Designing a minibinder against HypG

A phenylalanine on a loop of HypG, a hydrogenase 2 accessory protein from Planctomycetia, is the landmark of the site considered here, with two helices of an 88-residue minibinder gathered around its ring. Every structure and outcome below is a computed prediction, and none has been checked by experiment.

Target sequence: MCLGIPGKIVRWLERDGVFAQAEVEFDGVRRVVHMACVTEAEEGDFVIVHAGIAISRVDPEEAEQIFKTLAAMGDDEGWQGSESDDTGYES

Starting binder: SPEMERLLSEAVARFKNNVNIIRESKDKKEIIRNYNKAARVRDDFLRALERQFKAGLVPEDDVKLYRLVAKMLMRRAKRDAKASLAAN

Modelled complex:
């Protein structure tokens, strides 16, 4: 299993089962995400996204905990969400 | 990989078109033709995925996830084709 990044569903684009897609927001940036595994999710819900695919739905408290865990894994108090560090960080 | 994410979006769009035709058609030949087109879309996607994996651009866990989605798409096309052929 891979770790995913939490994102907030902003707008459904297509809701038909395996073709489902939505705009998902990650720290202010919106991307189109394949939603076939979480077709029951509603706009405003948080989902865990990996490789452009939403793999599970999470509630806001769980999403916040995952964000905190990812920040702690960086073990770098200098990490800045608005300006991502170099892409050389390891998970 | 941004390339694989783009290719997935293209594959989903093509599968959707094929499935829509499969579901709405009353012509058995058209249904079978669009099922075969969907299978070709799957094959092309998986071939591109293999190339990206061998080039080191997609980690193994991502390959597994993309393969799962491709399987889901093809199962939907197969299920709908069977239903449509049985209805006509």
């Amino acid at each position: 299993m891979c770790l995913g990044i939490p994102g907030k569903i902003v707008r459904w684009l297509e809701r038909d089962g395996v073709f489902a897609q939505a705009e998902v927001e990650f720290d202010g940036v919106r991307r189109v995400v394949h939603m076939a595994c979480v077709t029951e999710a509603e706009e405003g819900d948080f989902v865990i996204v990996h490789a452009g695919i939403a793999i599970s739905r999470v509630d806001p408290e769980e999403a916040e905990q995952i964000f905190k865990t990812l920040a702690a894994m960086g073990d770098d108090e200098g990490w800045q969400g608005s300006e991502s560090d170099d892409t050389g960080y390891e998970s | 990989s941004p390339e694989m994410e783009r290719l997935l979006s293209e594959a989903v769009a093509r599968f959707k078109n094929n499935v829509n035709i499969i579901r709405e058609s009353k012509d058995k030949k058209e249904i079978i033709r669009n099922y075969n087109k969907a299978a070709r879309v799957r094959d092309d996607f998986l071939r591109a995925l293999e190339r990206q994996f061998k080039a080191g651009l997609v980690p193994e866990d991502d390959v597994k996830l993309y393969r799962l989605v491709a399987k889901m798409l093809m199962r939907r096309a197969k299920r709908d084709a069977k239903a449509s052929l049985a209805a006509n």

That ring is the target's Phe19. It meets Val12, Phe15, Lys16 and Val19 from binder helix 1, and Leu73 and Arg76 from helix 3. Another hydrophobic cluster centres on the target's Ile53, a strand residue contacted by binder Leu8, Leu65, Tyr66 and Val69. The site also has polar features, including the target's Glu14, Asp16, His34 and His50.

Each mutant is made from the best design so far, called the incumbent, and is compared with it. The starting binder is the first incumbent.

1. The predicted binding call for L8V, L65E and R76K is a large loss. In the incumbent, Leu8 and Leu65 both lie against the target's Ile53, while Arg76 forms a salt bridge with its Asp16. The mutant cannot be placed reliably on the target. Burying a glutamate in a leucine's place is a plausible cost, but the three changes cannot be separated.

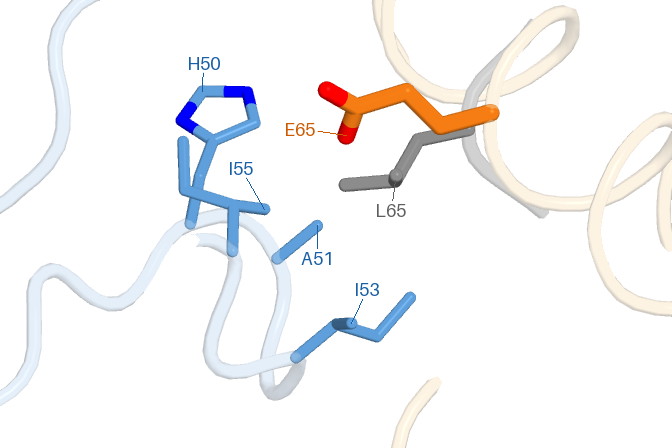
L65E laid onto the earlier pose, with the old side chain gray, the new one orange, and target His50, Ala51, Ile53 and Ile55 blue. These views use one predicted model apiece and draw its polar contacts as dashes; the text goes by what most predictions agree on, which may be fewer bonds.

2. Relative to the incumbent, S9E, K16G and R76K greatly weaken the modelled association. Binder Ser9 only grazes the target's Gln21, but Lys16 and Arg76 each pair with a target carboxylate and rest against the target's Phe19. No dependable pose emerges afterwards. Glycine removes a side chain and tends to destabilize helices, making K16G a reasonable but unproven suspect.

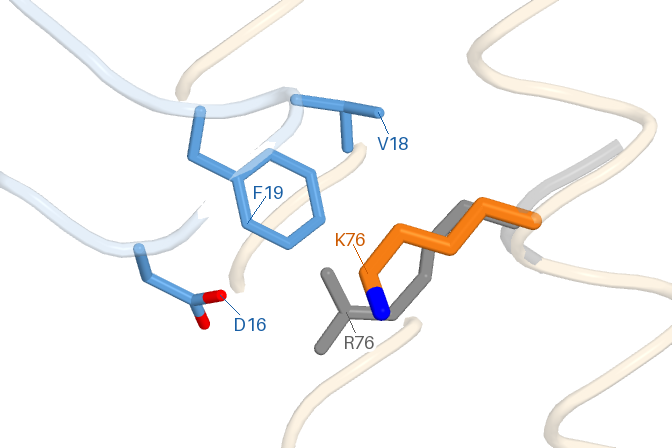
R76K laid onto the earlier pose, beside target Asp16, Val18 and Phe19.

3. Following E5Y, K16Y and Y66Q, the complex is predicted to be far less stable. The incumbent's Glu5 lies along the target's Ala51 and Gly52, and Tyr66 hydrogen-bonds to the backbone of that alanine. The mutant's placement is uncertain. Losing the Tyr66 ring or the Lys16 charge could each contribute, as could the added bulk at position 5.

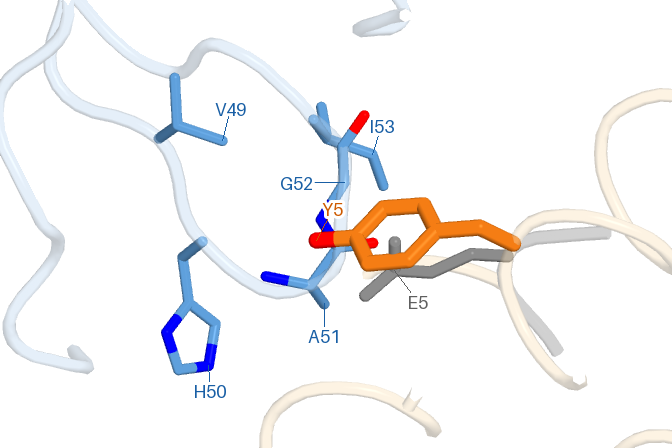
E5Y laid onto the earlier pose, with the target stretch from Val49 to Ile53.

4. For V12H, D61S and D62N, the computed binding call is a heavy loss. Beforehand, binder Val12 sits against the target's Phe19 and His34, Asp61 meets target Cys2, and Asp62 hydrogen-bonds to target His50. Afterwards there is no convincing arrangement. A larger, polar histidine may fit the valine's space poorly, though two negative charges vanish at the same time.

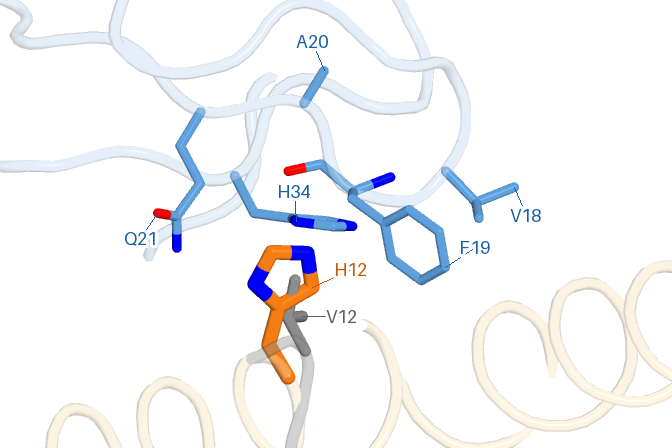
V12H laid onto the earlier pose, near target Phe19, Gln21 and His34.

5. Compared with the incumbent, M72I sharply weakens the predicted association. Binder Met72 contacts the target's Ala36, and the mutant has no trustworthy pose. Both side chains are hydrophobic, so shape is the likelier issue: methionine is slender and flexible, whereas isoleucine branches close to the backbone and has less reach.

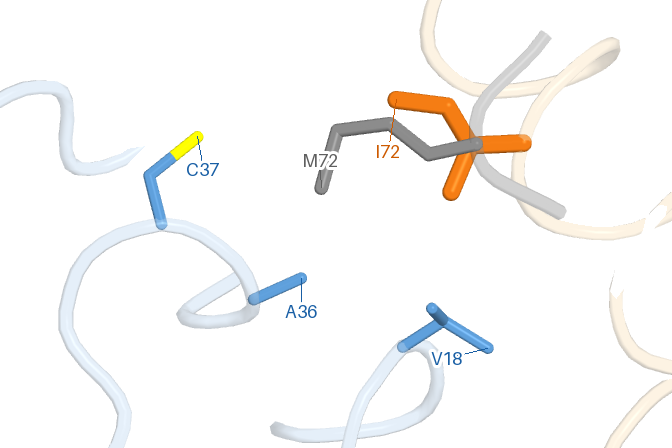
M72I with target Val18, Ala36 and Cys37.

6. With L8M, V69A and L73M, the modelled complex is much less stable. Binder Leu8 and Val69 start against the target's Ile53, and Leu73 against its Val18 and Phe19. The new contacts cannot be assigned with confidence. All three positions stay nonpolar, which suggests that the fit of these clusters matters as well as their hydrophobicity.

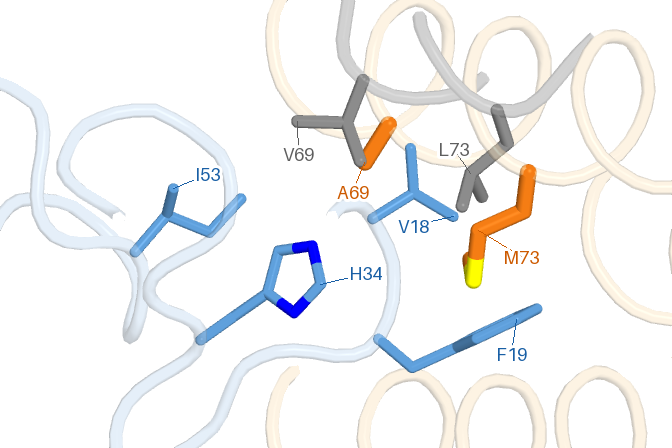
L73M and V69A with target Val18, Phe19, His34 and Ile53.

7. The predicted binding call for R76V is a loss. Binder Arg76 does two jobs, pairing with the target's Asp16 while lying across its Val18 and Phe19. The mutant lacks a well-defined pose, but valine cannot make the salt bridge and is probably too short to cover the same surface.

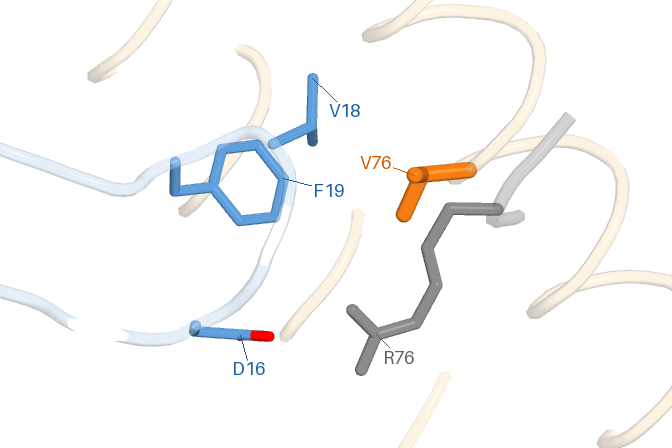
R76V with target Asp16, Val18 and Phe19.

8. Relative to the incumbent, L65I leaves the predicted association about the same. The pose shifts, and binder Ile65 keeps the leucine's contacts with the target's His50 and Ile53 while giving up Ile55. This position appears to tolerate a hydrophobic isomer. With nothing gained, the starting binder remains the incumbent.

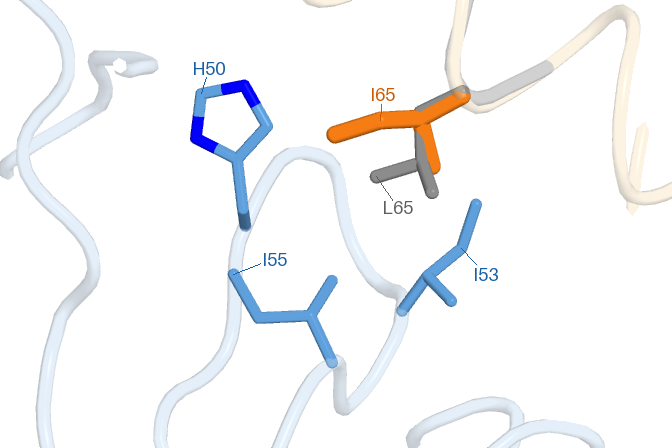
L65I with target His50, Ile53 and Ile55, the old binder laid onto the new pose.

9. Following K16Q, the complex is expected to be far less stable. Binder Lys16 forms a salt bridge with the target's Glu14 and leans on its Phe19, and no reliable pose survives the change. Glutamine is fairly long and polar but neutral, so this single change points to the positive charge as important.

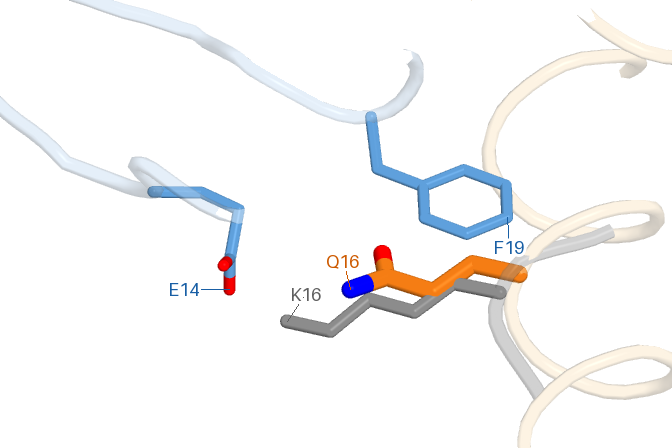
K16Q with target Glu14 and Phe19.

10. The computed binding call for R75D is a gain. Neither arginine nor aspartate at this helix 3 position makes a lasting contact with the target, although binder Met72 now reaches the target's Val18. The contacts do not explain why the charge reversal helps, and the effect may be indirect. R75D is carried forward in the new incumbent.

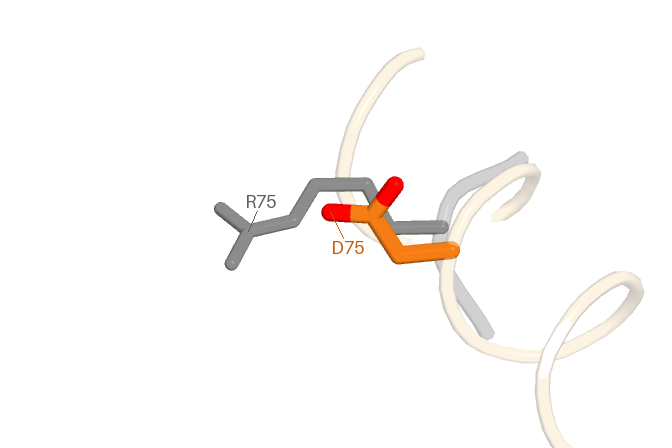
R75D, with no target residue near enough to be drawn.

11. Against this incumbent, V69T weakens the modelled association. Binder Val69 rests on the target's Ile53, whereas Thr69 hardly reaches it. Threonine has nearly the shape of valine, with a hydroxyl replacing a methyl group, so the likely lesson is that this spot prefers a nonpolar surface. The change is dropped.

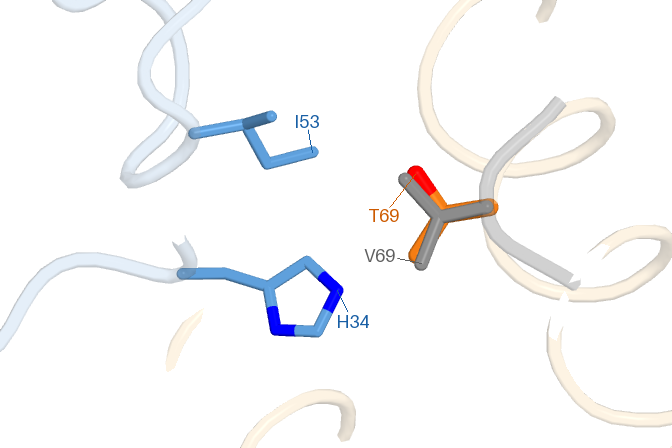
V69T with target His34 and Ile53.

12. After F15V, N18L and D62E, the predicted complex is more stable. Binder Phe15 only brushes the target's Phe19 in the incumbent, while the smaller Val15 settles against it. Binder position 18 has no persistent target contact before or after. Glu62 lies against the target's His50 and Ala51 without the hydrogen bond that Asp62 makes to His50, and binder Asp61 now supplies one instead. No single change can take the credit, and all three join R75D in the incumbent.

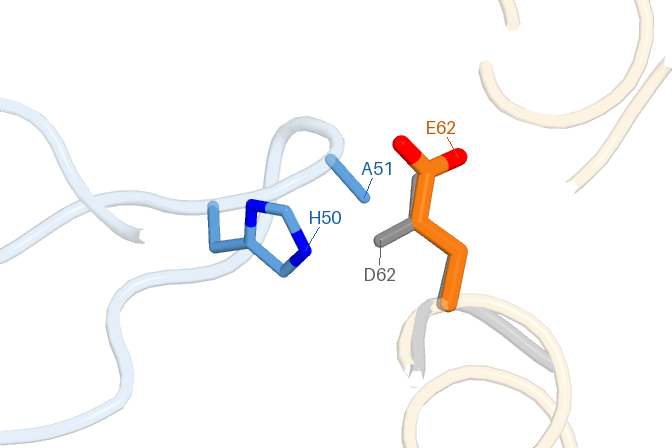
D62E with target His50 and Ala51.

13. For V69F, the predicted binding call is a gain. Binder Val69 contacts only the target's Ile53, whereas Phe69 keeps that contact and extends to the target's Val18, His34 and Ala36. The ring seems to fill space that valine leaves empty, linking the two hydrophobic clusters. V69F is carried forward.

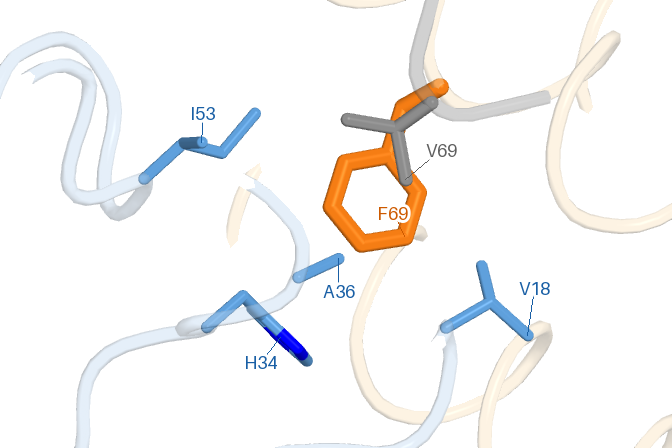
V69F with target Val18, His34, Ala36 and Ile53.

14. Relative to the incumbent, L73G weakens the computed association. Binder Leu73 covers the target's Val18 and Phe19, but glycine retains only a glancing contact with Val18. Binder Phe69 also trades the target's Val18 for Cys37. Removing the leucine probably leaves a hollow and may loosen the helix, so a change at one position can disturb its neighbours. Leu73 stays.

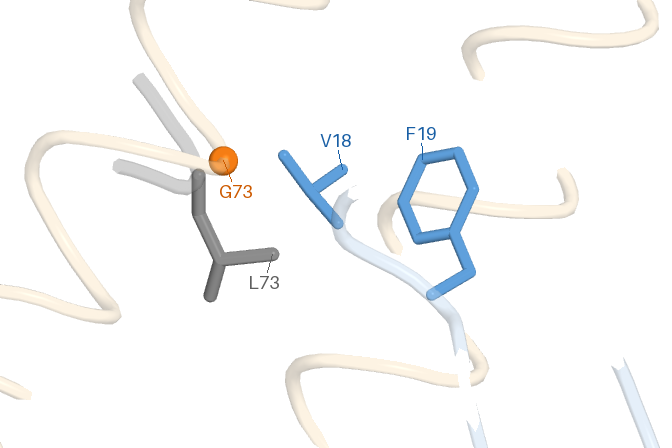
L73G with target Val18 and Phe19.

15. Following E62P, F69L and R76D, the modelled complex is far less stable. Binder Pro62 keeps the glutamate's contacts, though proline usually strains a helix. Leu69 falls short of the target's Val18 and Ala36, and Asp76 loses the salt bridge to the like-charged target Asp16. Binder Arg23 pairs with that aspartate instead, evidently without making up the difference. The hydrogen bond from binder Asp61 goes too, along with some packing by Leu65 and Met72, so the loss may have several sources.

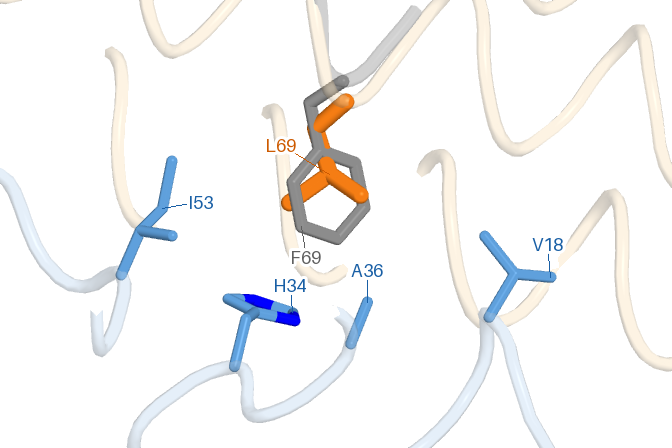
F69L with target Val18, His34, Ala36 and Ile53.

16. The binding call for E5F, S9Q and Y66L is a large predicted loss. In the incumbent, Ser9 hydrogen-bonds to the target's His34 and Tyr66 to the backbone of its Ala51, and neither replacement keeps its bond. Binder Leu66 also loses the target's Ile53, and Phe5 retains target Gly52 but not Ala51. Binder Glu62, Phe69 and Met72 shed contacts as well. The missing hydrogen bonds are a plausible cause, though not an isolated one.

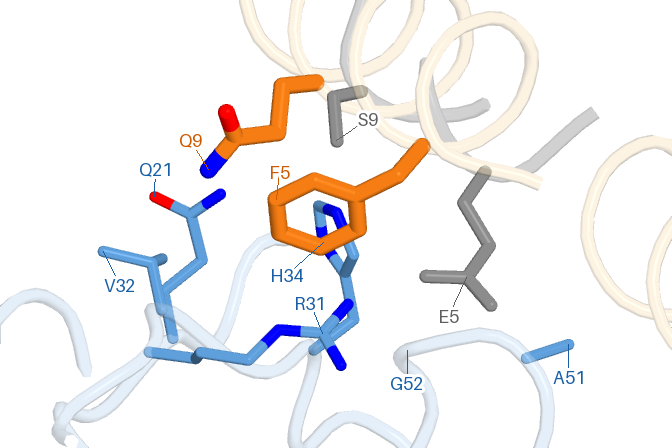
E5F and S9Q near target Gln21, Val32, His34, Ala51 and Gly52.

17. Compared with the incumbent, L8Y, V15L and E62Y greatly weaken the predicted association. Binder Tyr8 keeps the leucine's partners, but Leu15 scarcely meets the target's Phe19 and Tyr62 loses its His50. Binder Asp61 no longer bonds to that histidine, and Phe69 leaves the target's Val18 and His34 while gaining Cys37. Every replacement is larger, so together they may push the helices out of a close fit. The incumbent stands.

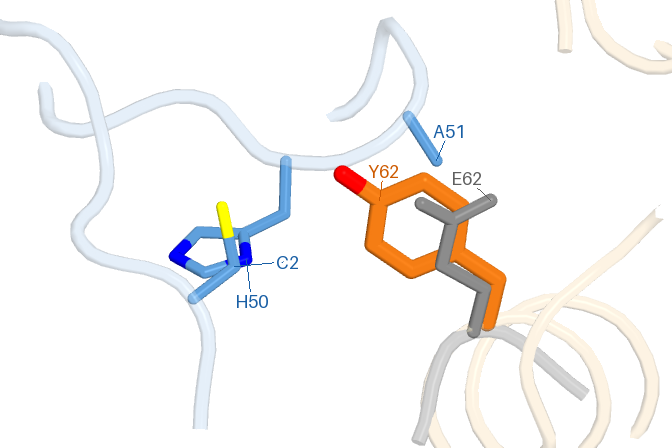
E62Y with target Cys2, His50 and Ala51.

The best design overall is mutant 13, which carries F15V, N18L, D62E, V69F and R75D. It is predicted to bind far better than the starting binder, and its interface is modelled with confidence.

Final binder: SPEMERLLSEAVARVKNLVNIIRESKDKKEIIRNYNKAARVRDDFLRALERQFKAGLVPEDEVKLYRLFAKMLMDRAKRDAKASLAAN

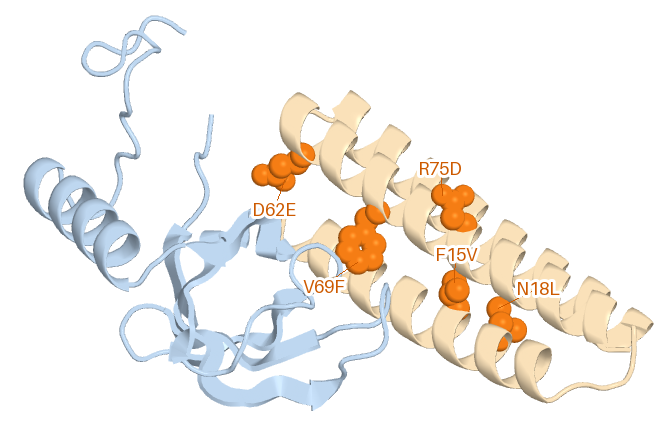
The final complex, with the target pale blue, the binder pale orange and the side chains that differ from the start as orange spheres.

The predictions favor a binder that covers the target's Phe19 and Ile53 with closely fitted hydrophobic side chains. On helix 3, the clearest preferences are phenylalanine at 69, methionine at 72 and leucine at 73, while 65 accepts leucine or isoleucine. Helix 1 completes the surface with Leu8, Val12, Val15 and Val19, although none of these is tested alone.

Around that core, the predictions favor long, positively charged side chains at binder positions 16 and 76, which pair with the target's Glu14 and Asp16 while also covering its Phe19. The best design adds hydrogen bonds from Ser9, Asp61 and Tyr66 to the target's His34, His50 and Ala51 backbone, respectively, though the support for these comes only from combined changes.

The changes to avoid, as modelled, are removing either positive charge, putting a polar group at 69, branching close to the backbone at 72 and stripping the side chain from 73. Extra bulk appears to pay where there is room to fill, as at 69, but enlarging positions 8, 15 and 62 together is strongly disfavored.